Designing a minibinder against a DinB-like protein

On a helix near the end of our target sits a tyrosine, a broad aromatic ring tipped with a hydroxyl, about one turn from a glycine that has no side chain at all. The target was a DinB-like domain-containing protein from Bacillales, and the binder was a helical miniprotein of 68 residues.

The target sequence was: MIELIQYVIEDMNKQLERIEKSLSLLNDELVWTKTKDSMNSIGSLCLHLAGNEYQNFVSAIGNRPFIRERTREFTTDGGIPKEELISLLRNTRSQSEAVLSAVSMDDLSREVIIRYGQEDWNRMYRSAAIAGETYDTRTIGRLIVQVSAHYGYHAGQIVLLAKMLQDTDEHVSGQYH

The starting binder was: GEMRELLEKLLELMNVDDDDIDAQALSDAFIDIDRAIKEGLASELSEEEKQDFSNAMDYFMNEVLPKQ

Predicted complex (target, then binder):
């Protein structure tokens, strides 16, 4: 494993640990709470992170079939306990580590194909594509940087949102045991 | 406090689909908080919370805003 890949995996594992710590401080109700009807829950953000990582690392770089249902990541409103969200994030990371561990320095400039479902493509690009043309290409090196940064962005969002939800719950509920 | 309200506004603006971001409003929200931190007006934030904010701002400025 090249050092760059090792550093990326270490950083993403640190971000996952911060998400896990945040989830451990919340009950399942708070994990699926939307502060406003238009906002996403922490649960939806976890689904979003797992879907993004799988699509780009496991599917695109690892050459595994996957059509992501990105819209469902944000319309899911519960029914998944936080322990299952944690398992999903960990299982996705384990598959990403296996794929990324085989990436060489020469591979970083190689282009890979990221495939999308038709509905997600139309939303992202505001146009209809001809069947079989809903994909993008990126170099492996660019993709690794972009996915790692995207993960950190939403991990920071989750940590801050969890802190705010925890503080509000303690103020209203008056915790005791 | 005023910092908590700024962070709540930031989180509201961030908490949309990546394709639906209001780039101008989100940029303004990040700049307001960054200014408050640099002026020492964010004593209620832990160092971890400041780092989370800095990471989110870096991603937005480098990966989101240029695509607008």
């Amino acid at each position: 494993m090249i050092e760059l890949i090792q550093y990326v995996i270490e950083d993403m594992n640190k971000q996952l640990e911060r998400i896990e710590k945040s989830l451990s401080l919340l009950n399942d109700e708070l994990v699926w709470t939307k502060t406003k009807d238009s906002m996403n829950s922490i649960g939806s953000l976890c689904l979003h992170l797992a879907g993004n990582e799988y699509q780009n690392f496991v599917s695109a770089i690892g050459n595994r079939p996957f059509i992501r249902e990105r819209t469902r990541e944000f319309t899911t409103d519960g029914g998944i306990p936080k322990e299952e969200l944690i398992s999903l994030l960990r299982n996705t990371r384990s598959q990403s580590e296996a794929v990324l561990s085989a990436v060489s320095m020469d591979d970083l400039s190689r282009e890979v194909i990221i495939r999308y479902g038709q509905e997600d493509w139309n939303r992202m690009y505001r146009s209809a594509a001809i069947a079989g043309e809903t994909y993008d290409t990126r170099t492996i090196g660019r993709l690794i940087v972009q996915v790692s940064a995207h993960y950190g962005y939403h991990a920071g969002q989750i940590v801050l949102l969890a802190k705010m939800l925890q503080d509000t719950d303690e103020h209203v509920s008056g915790q005791y045991h | 406090g005023e910092m908590r309200e700024l962070l709540e506004k930031l989180l509201e603006l961030m908490n949309v689909d990546d394709d639906d971001i209001d780039a101008q409003a989100l940029s303004d929200a990040f700049i307001d908080i960054d200014r408050a931190i640099k002026e020492g007006l964010a004593s209620e934030l832990s160092e971890e919370e400041k780092q989370d904010f800095s990471n989110a701002m870096d991603y937005f400025m480098n990966e989101v805003l240029p695509k607008q």

All structures and binding effects here were computed, and it would take experiments to confirm them. Each mutant was compared with its parent, the best design up to that point.

The first mutant combined D19Y in a binder loop with Y59L, F60H and E63T in helix 3. The starting design could not be placed reliably on the target, so the old residues had no known partners. Computed binding went down. The mutant had no dependable placement either, and no single swap could be blamed.

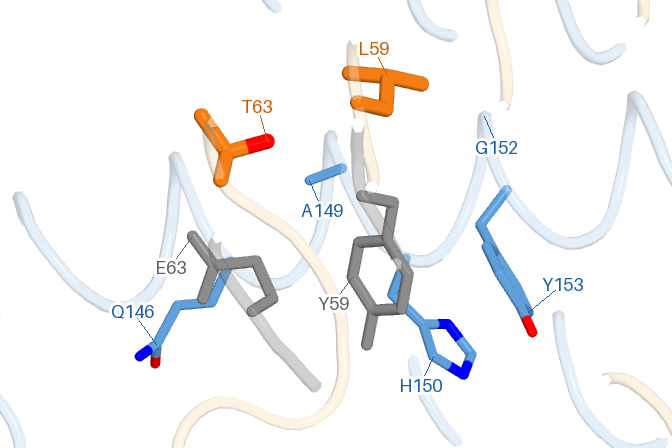
Binder swaps Y59L and E63T near target Q146, H150 and Y153, with old side chains gray, new ones orange and target residues blue. These views use one predicted model apiece and draw its polar contacts as dashes; the text follows the consensus of the predictions, so the two can differ.

Next, A56Y put a large ring in place of a small helix 3 side chain, again without known partners. It was predicted to be harmful. The complex remained uncertain and offered no explanation.

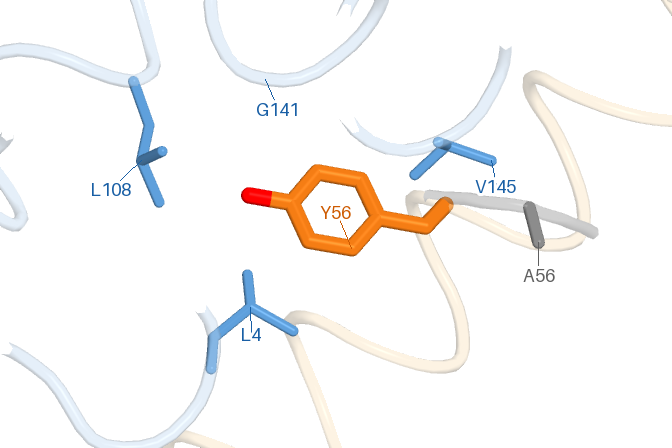
A56Y near target L108, G141 and V145, with the old binder overlaid on the new pose.

L11V shortened a leucine in helix 1 of the same unplaced parent. Predicted affinity decreased, and there were still no trustworthy contacts to interpret.

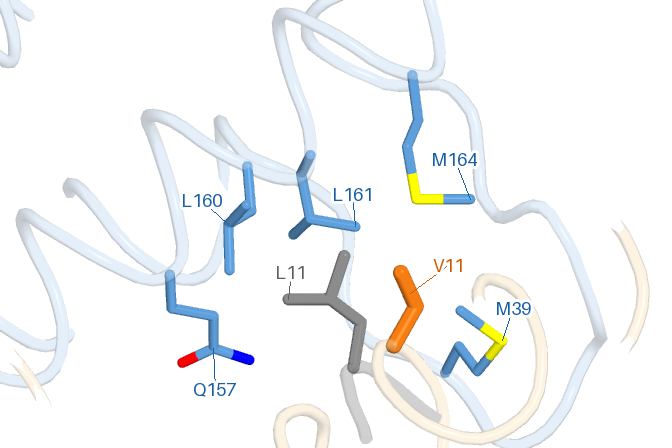
L11V beside target Q157, L160, L161 and M164.

S46D added a negative charge to the loop before helix 3, where the serine had no established partner. Computed binding went up sharply, and this mutant became the parent. The binder now had a credible position on the target. Yet D46 itself made no lasting contact, so the contacts did not explain the gain.

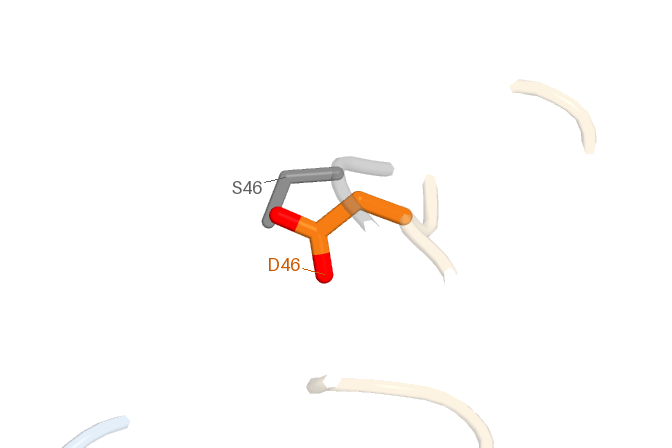
S46D, with no target residue near enough to draw.

Y59L was then tried alone. In the new parent, the binder's Y59 lay against target A149, H150 and Y153. The swap was computed to be strongly unfavorable, and the binder lost its defined position. Leucine probably could not replace a flat ring against this partly aromatic patch.

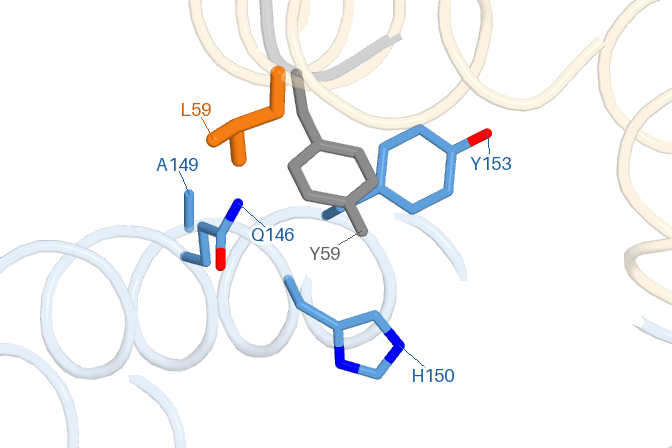
Y59L overlaid on the parent's pose, with target A149, H150 and Y153.

In helix 1, E8Y replaced a glutamate that rested on target M164. Predicted affinity increased greatly, and the swap was carried forward. Y8 covered both L160 and M164 and hydrogen-bonded to the target's D167. Tyrosine seemed to suit this boundary, offering a ring to the greasy residues and a hydroxyl to an acid that glutamate would tend to repel.

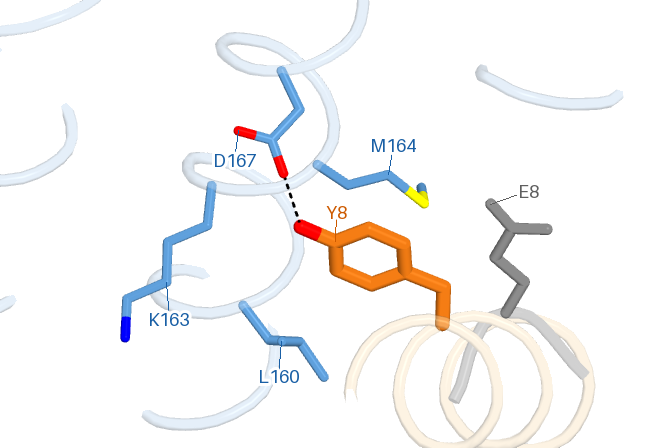
E8Y with target L160, M164 and D167.

A56F enlarged the binder alanine that touched target Y153. This was predicted to be very harmful, and the mutant could no longer be docked with confidence. The ring may have been hard to accommodate in this parent, though no contacts were available to show that.

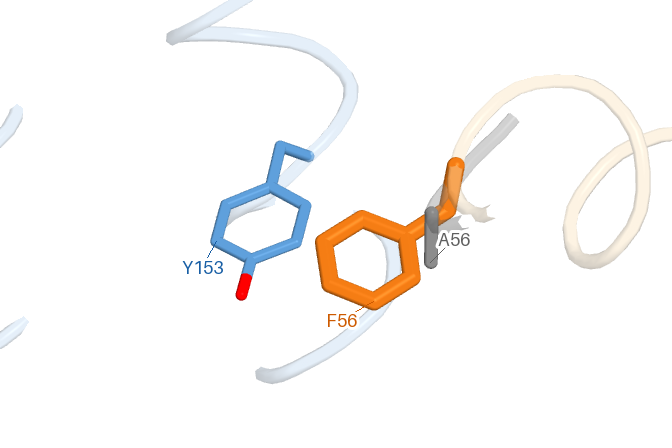
A56F overlaid on the parent's pose, beside target Y153.

N15I altered the loop after helix 1. The binder's asparagine sat against target M39 and N40, hydrogen-bonding to N40 through both side chain and backbone. The swap was predicted to be harmless but no real help, and the parent stayed. I15 kept the backbone-to-backbone bond and packed against N40, L45, Q157 and L161, while binder Y8 slipped off L160. New nonpolar contact apparently balanced what was lost.

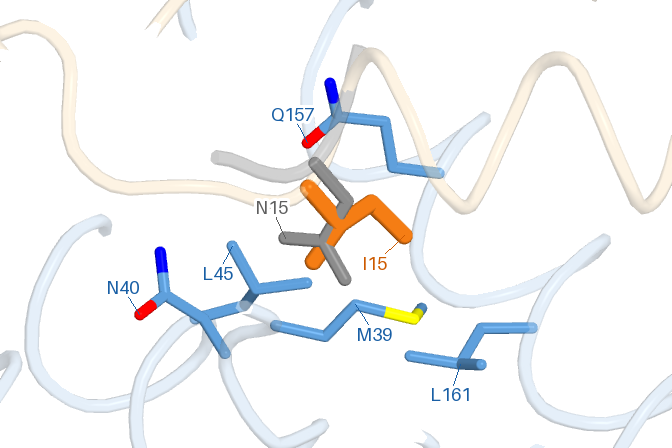
N15I among target N40, L45, Q157 and L161.

N15Q lengthened that same N40-bonded asparagine by one carbon. Computed binding went down steeply. The binder shifted, Q15 only grazed target S38, N40, H154 and Q157, and Y8 lost its hold on L160 and D167. The longer amide presumably could reproduce neither the hydrogen bonds of asparagine nor the compensating packing of isoleucine.

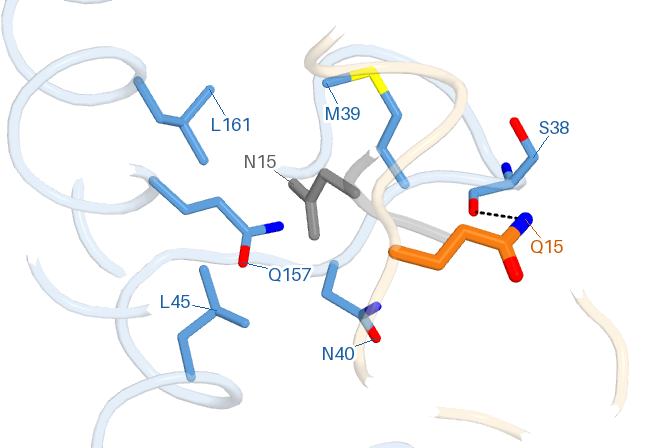
N15Q near target S38, N40 and Q157.

Y59F removed just the hydroxyl from the binder ring lying on target A149, H150 and Y153. It was computed to be unfavorable. F59 kept those neighbors, although binder L7 lost contact with L160. Since leucine had fared much worse, the ring probably did much of the work, but no specific bond explained the value of the hydroxyl.

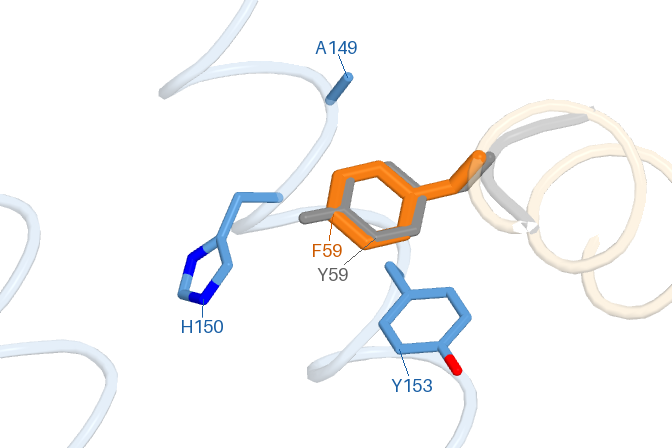
Y59F against target A149, H150 and Y153.

The next mutant carried L11I, N15K, N55F and E63V. In the parent, L11 nestled among target Q157, L160, L161 and M164, N15 held M39 and N40, and N55 and E63 merely brushed G152 and Q146, respectively. Predicted affinity decreased sharply, leaving no reliable complex. Disturbing the well-connected L11 or N15 was a plausible cause, but the effects could not be separated.

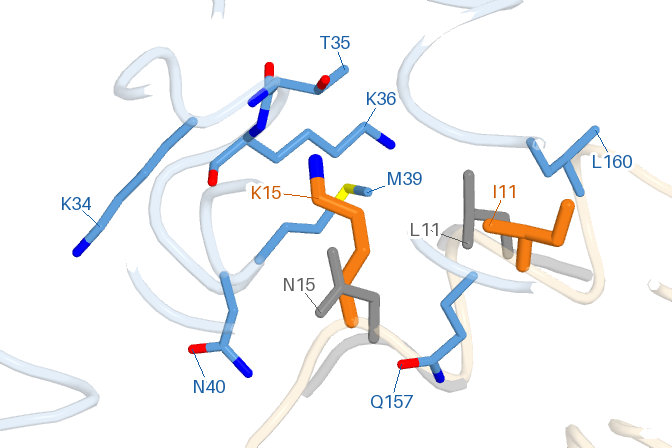
N15K and L11I overlaid on the parent's pose, near target M39, N40, Q157 and L160.

Then came D17N, D34R, S54A and A56F together. Binder D17 lightly touched target N40, D34 and S54 had no persistent target partners, and A56 sat on Y153. The combination was predicted to be helpful, and all four swaps passed into the parent. F56 spread across Y153, G156 and Q157, where the glycine likely left room for a ring. N17 only skimmed S38, N40 and F74, while R34 and A54 stayed out of the interface. Elsewhere, binder R4 gained a salt bridge to D167, and D46 and E48 gained bridges to K163. Because A56F alone had lowered computed binding, its effect seemed to depend on the accompanying swaps, though which of them mattered was unclear.

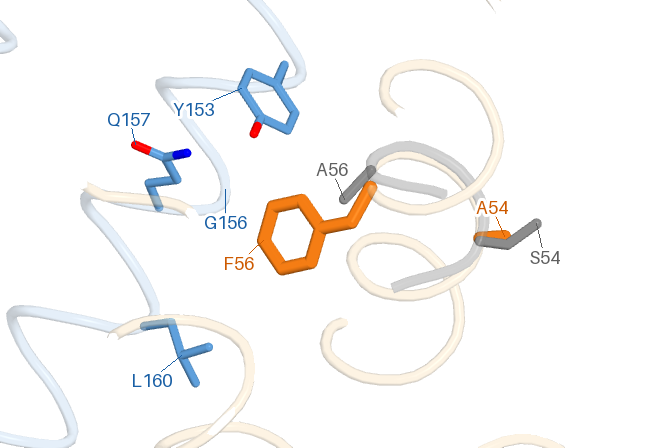
A56F and S54A, with target Y153, G156, Q157 and L160.

F56A reversed one of those swaps, taking the ring off target Y153, G156 and Q157. Computed binding went down by a wide margin. A56 had no stable target contact, and binder R4, L7 and V16 lost contacts too. This isolated the phenylalanine's contribution: in this background, it appeared to steady the wider interface.

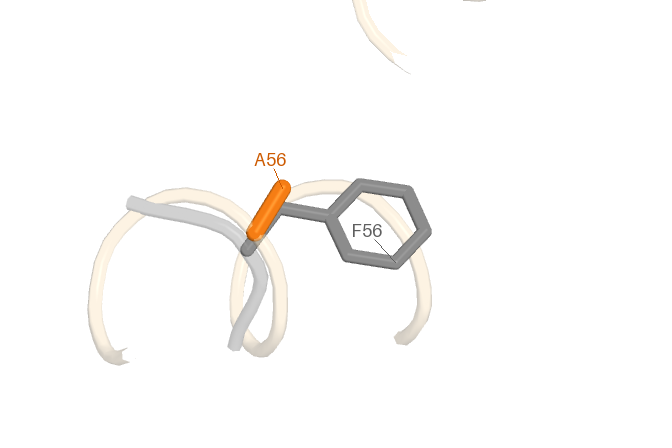
F56A with the old binder overlaid on the new pose, and no target residue close enough to draw.

F56Q put a flexible, polar side chain in place of the same ring on Y153, G156 and Q157. It was computed to be highly unfavorable. Q56 still touched target Y153 and hydrogen-bonded to its backbone, but the binder moved, and its D19 and E48 lost salt bridges to R126 and K163. A hydrogen bond was apparently a poor trade for broad aromatic packing.

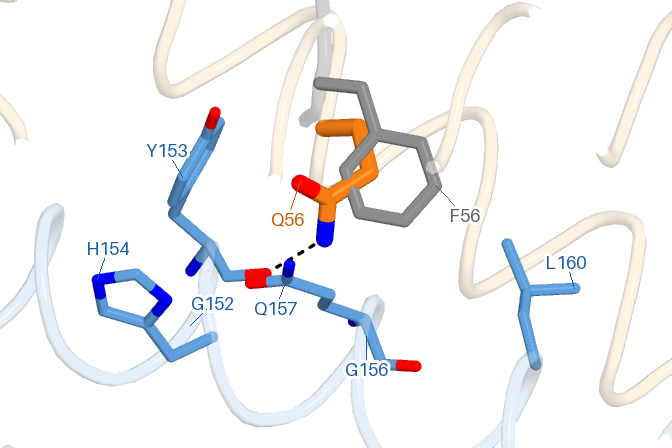
Close-up of F56Q with target Y153, G156 and Q157.

M14S shortened a helix 1 methionine that leaned on target Y153. Predicted affinity decreased. S14 hydrogen-bonded to Q157 instead, and binder N15 regained a backbone bond with N40, but these evidently did not make up for the nonpolar contact with the tyrosine.

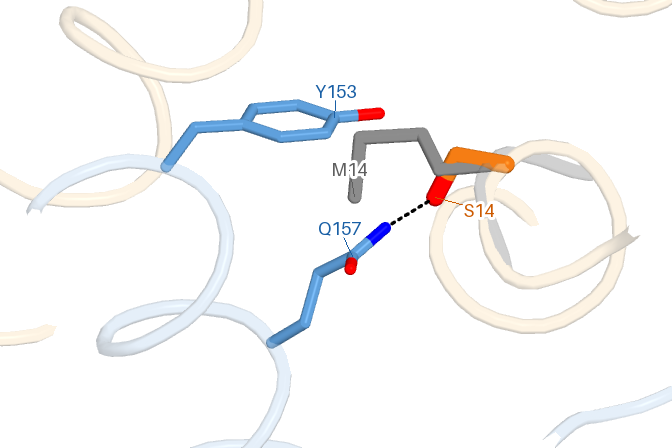
M14S with target Y153 and Q157.

Another mutant combined L11P, E12R, D52E and F56R. Binder L11 packed into the patch around L160, E12 paired with target K36 and touched M39, D52 paired with R18, and F56 covered Y153, G156 and Q157. The set was predicted to be severely harmful, and no dependable pose survived. Proline could have broken helix 1, R12 could have repelled K36, and R56 replaced a useful ring, but none was tested alone.

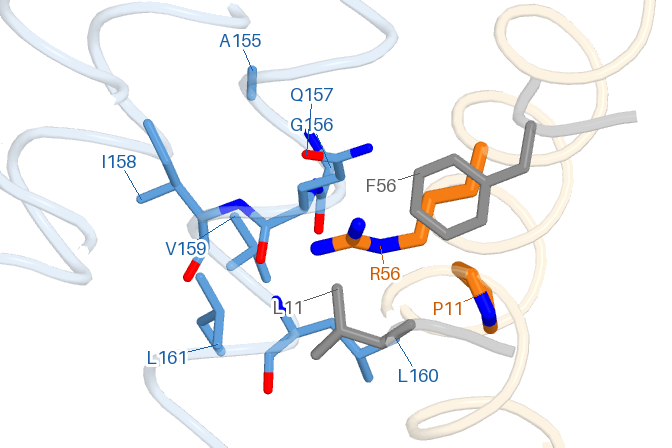
L11P and F56R overlaid on the parent's pose, near target G156, Q157, L160 and L161.

The best design overall therefore carried E8Y, D17N, D34R, S46D, S54A and A56F. It had a confidently modelled interface and far higher predicted affinity than the start.

Its sequence was: GEMRELLYKLLELMNVNDDDIDAQALSDAFIDIRRAIKEGLASELDEEEKQDFANFMDYFMNEVLPKQ

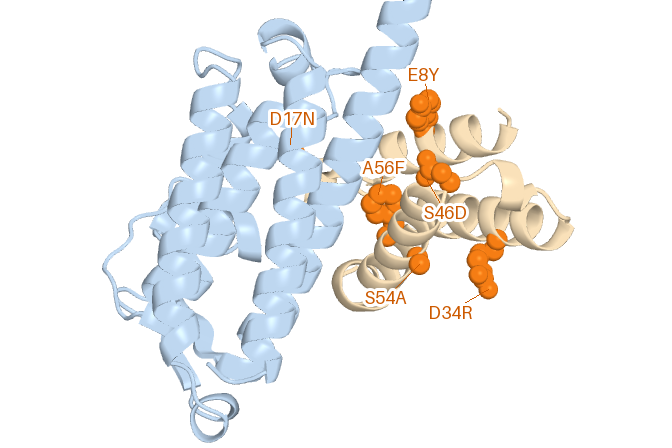
The final complex, with the target pale blue, the binder pale orange and side chains that differ from the start as orange spheres.

So what did this target want? The predictions favored a binder that surrounded target Y153 with large, mostly nonpolar side chains: methionine at binder position 14, tyrosine at 59 and, given its companion swaps, phenylalanine at 56, reaching over G156. Farther along the target helix, they favored tyrosine at binder position 8, covering L160 and M164 and bonding to D167. Binder L7 and L11 packed alongside, although neither was varied alone in a well-placed parent. Position 15, facing the target's N40 loop, accepted asparagine or isoleucine.

Around that core, the model paired opposite charges: binder E12 with K36, D18 with R70, D19 with R126, E48 and D52 with R18, D46, E48 and E49 with K163, and R4 with D167. These pairs were largely untested individually, and the large predicted benefit of D46 appeared before its salt bridge did.

The predictions argued against glutamine at 15, serine at 14, leucine or phenylalanine at 59, and alanine or glutamine in place of an established F56. Above all, they favored keeping broad packing around Y153 over exchanging it for an extra hydrogen bond.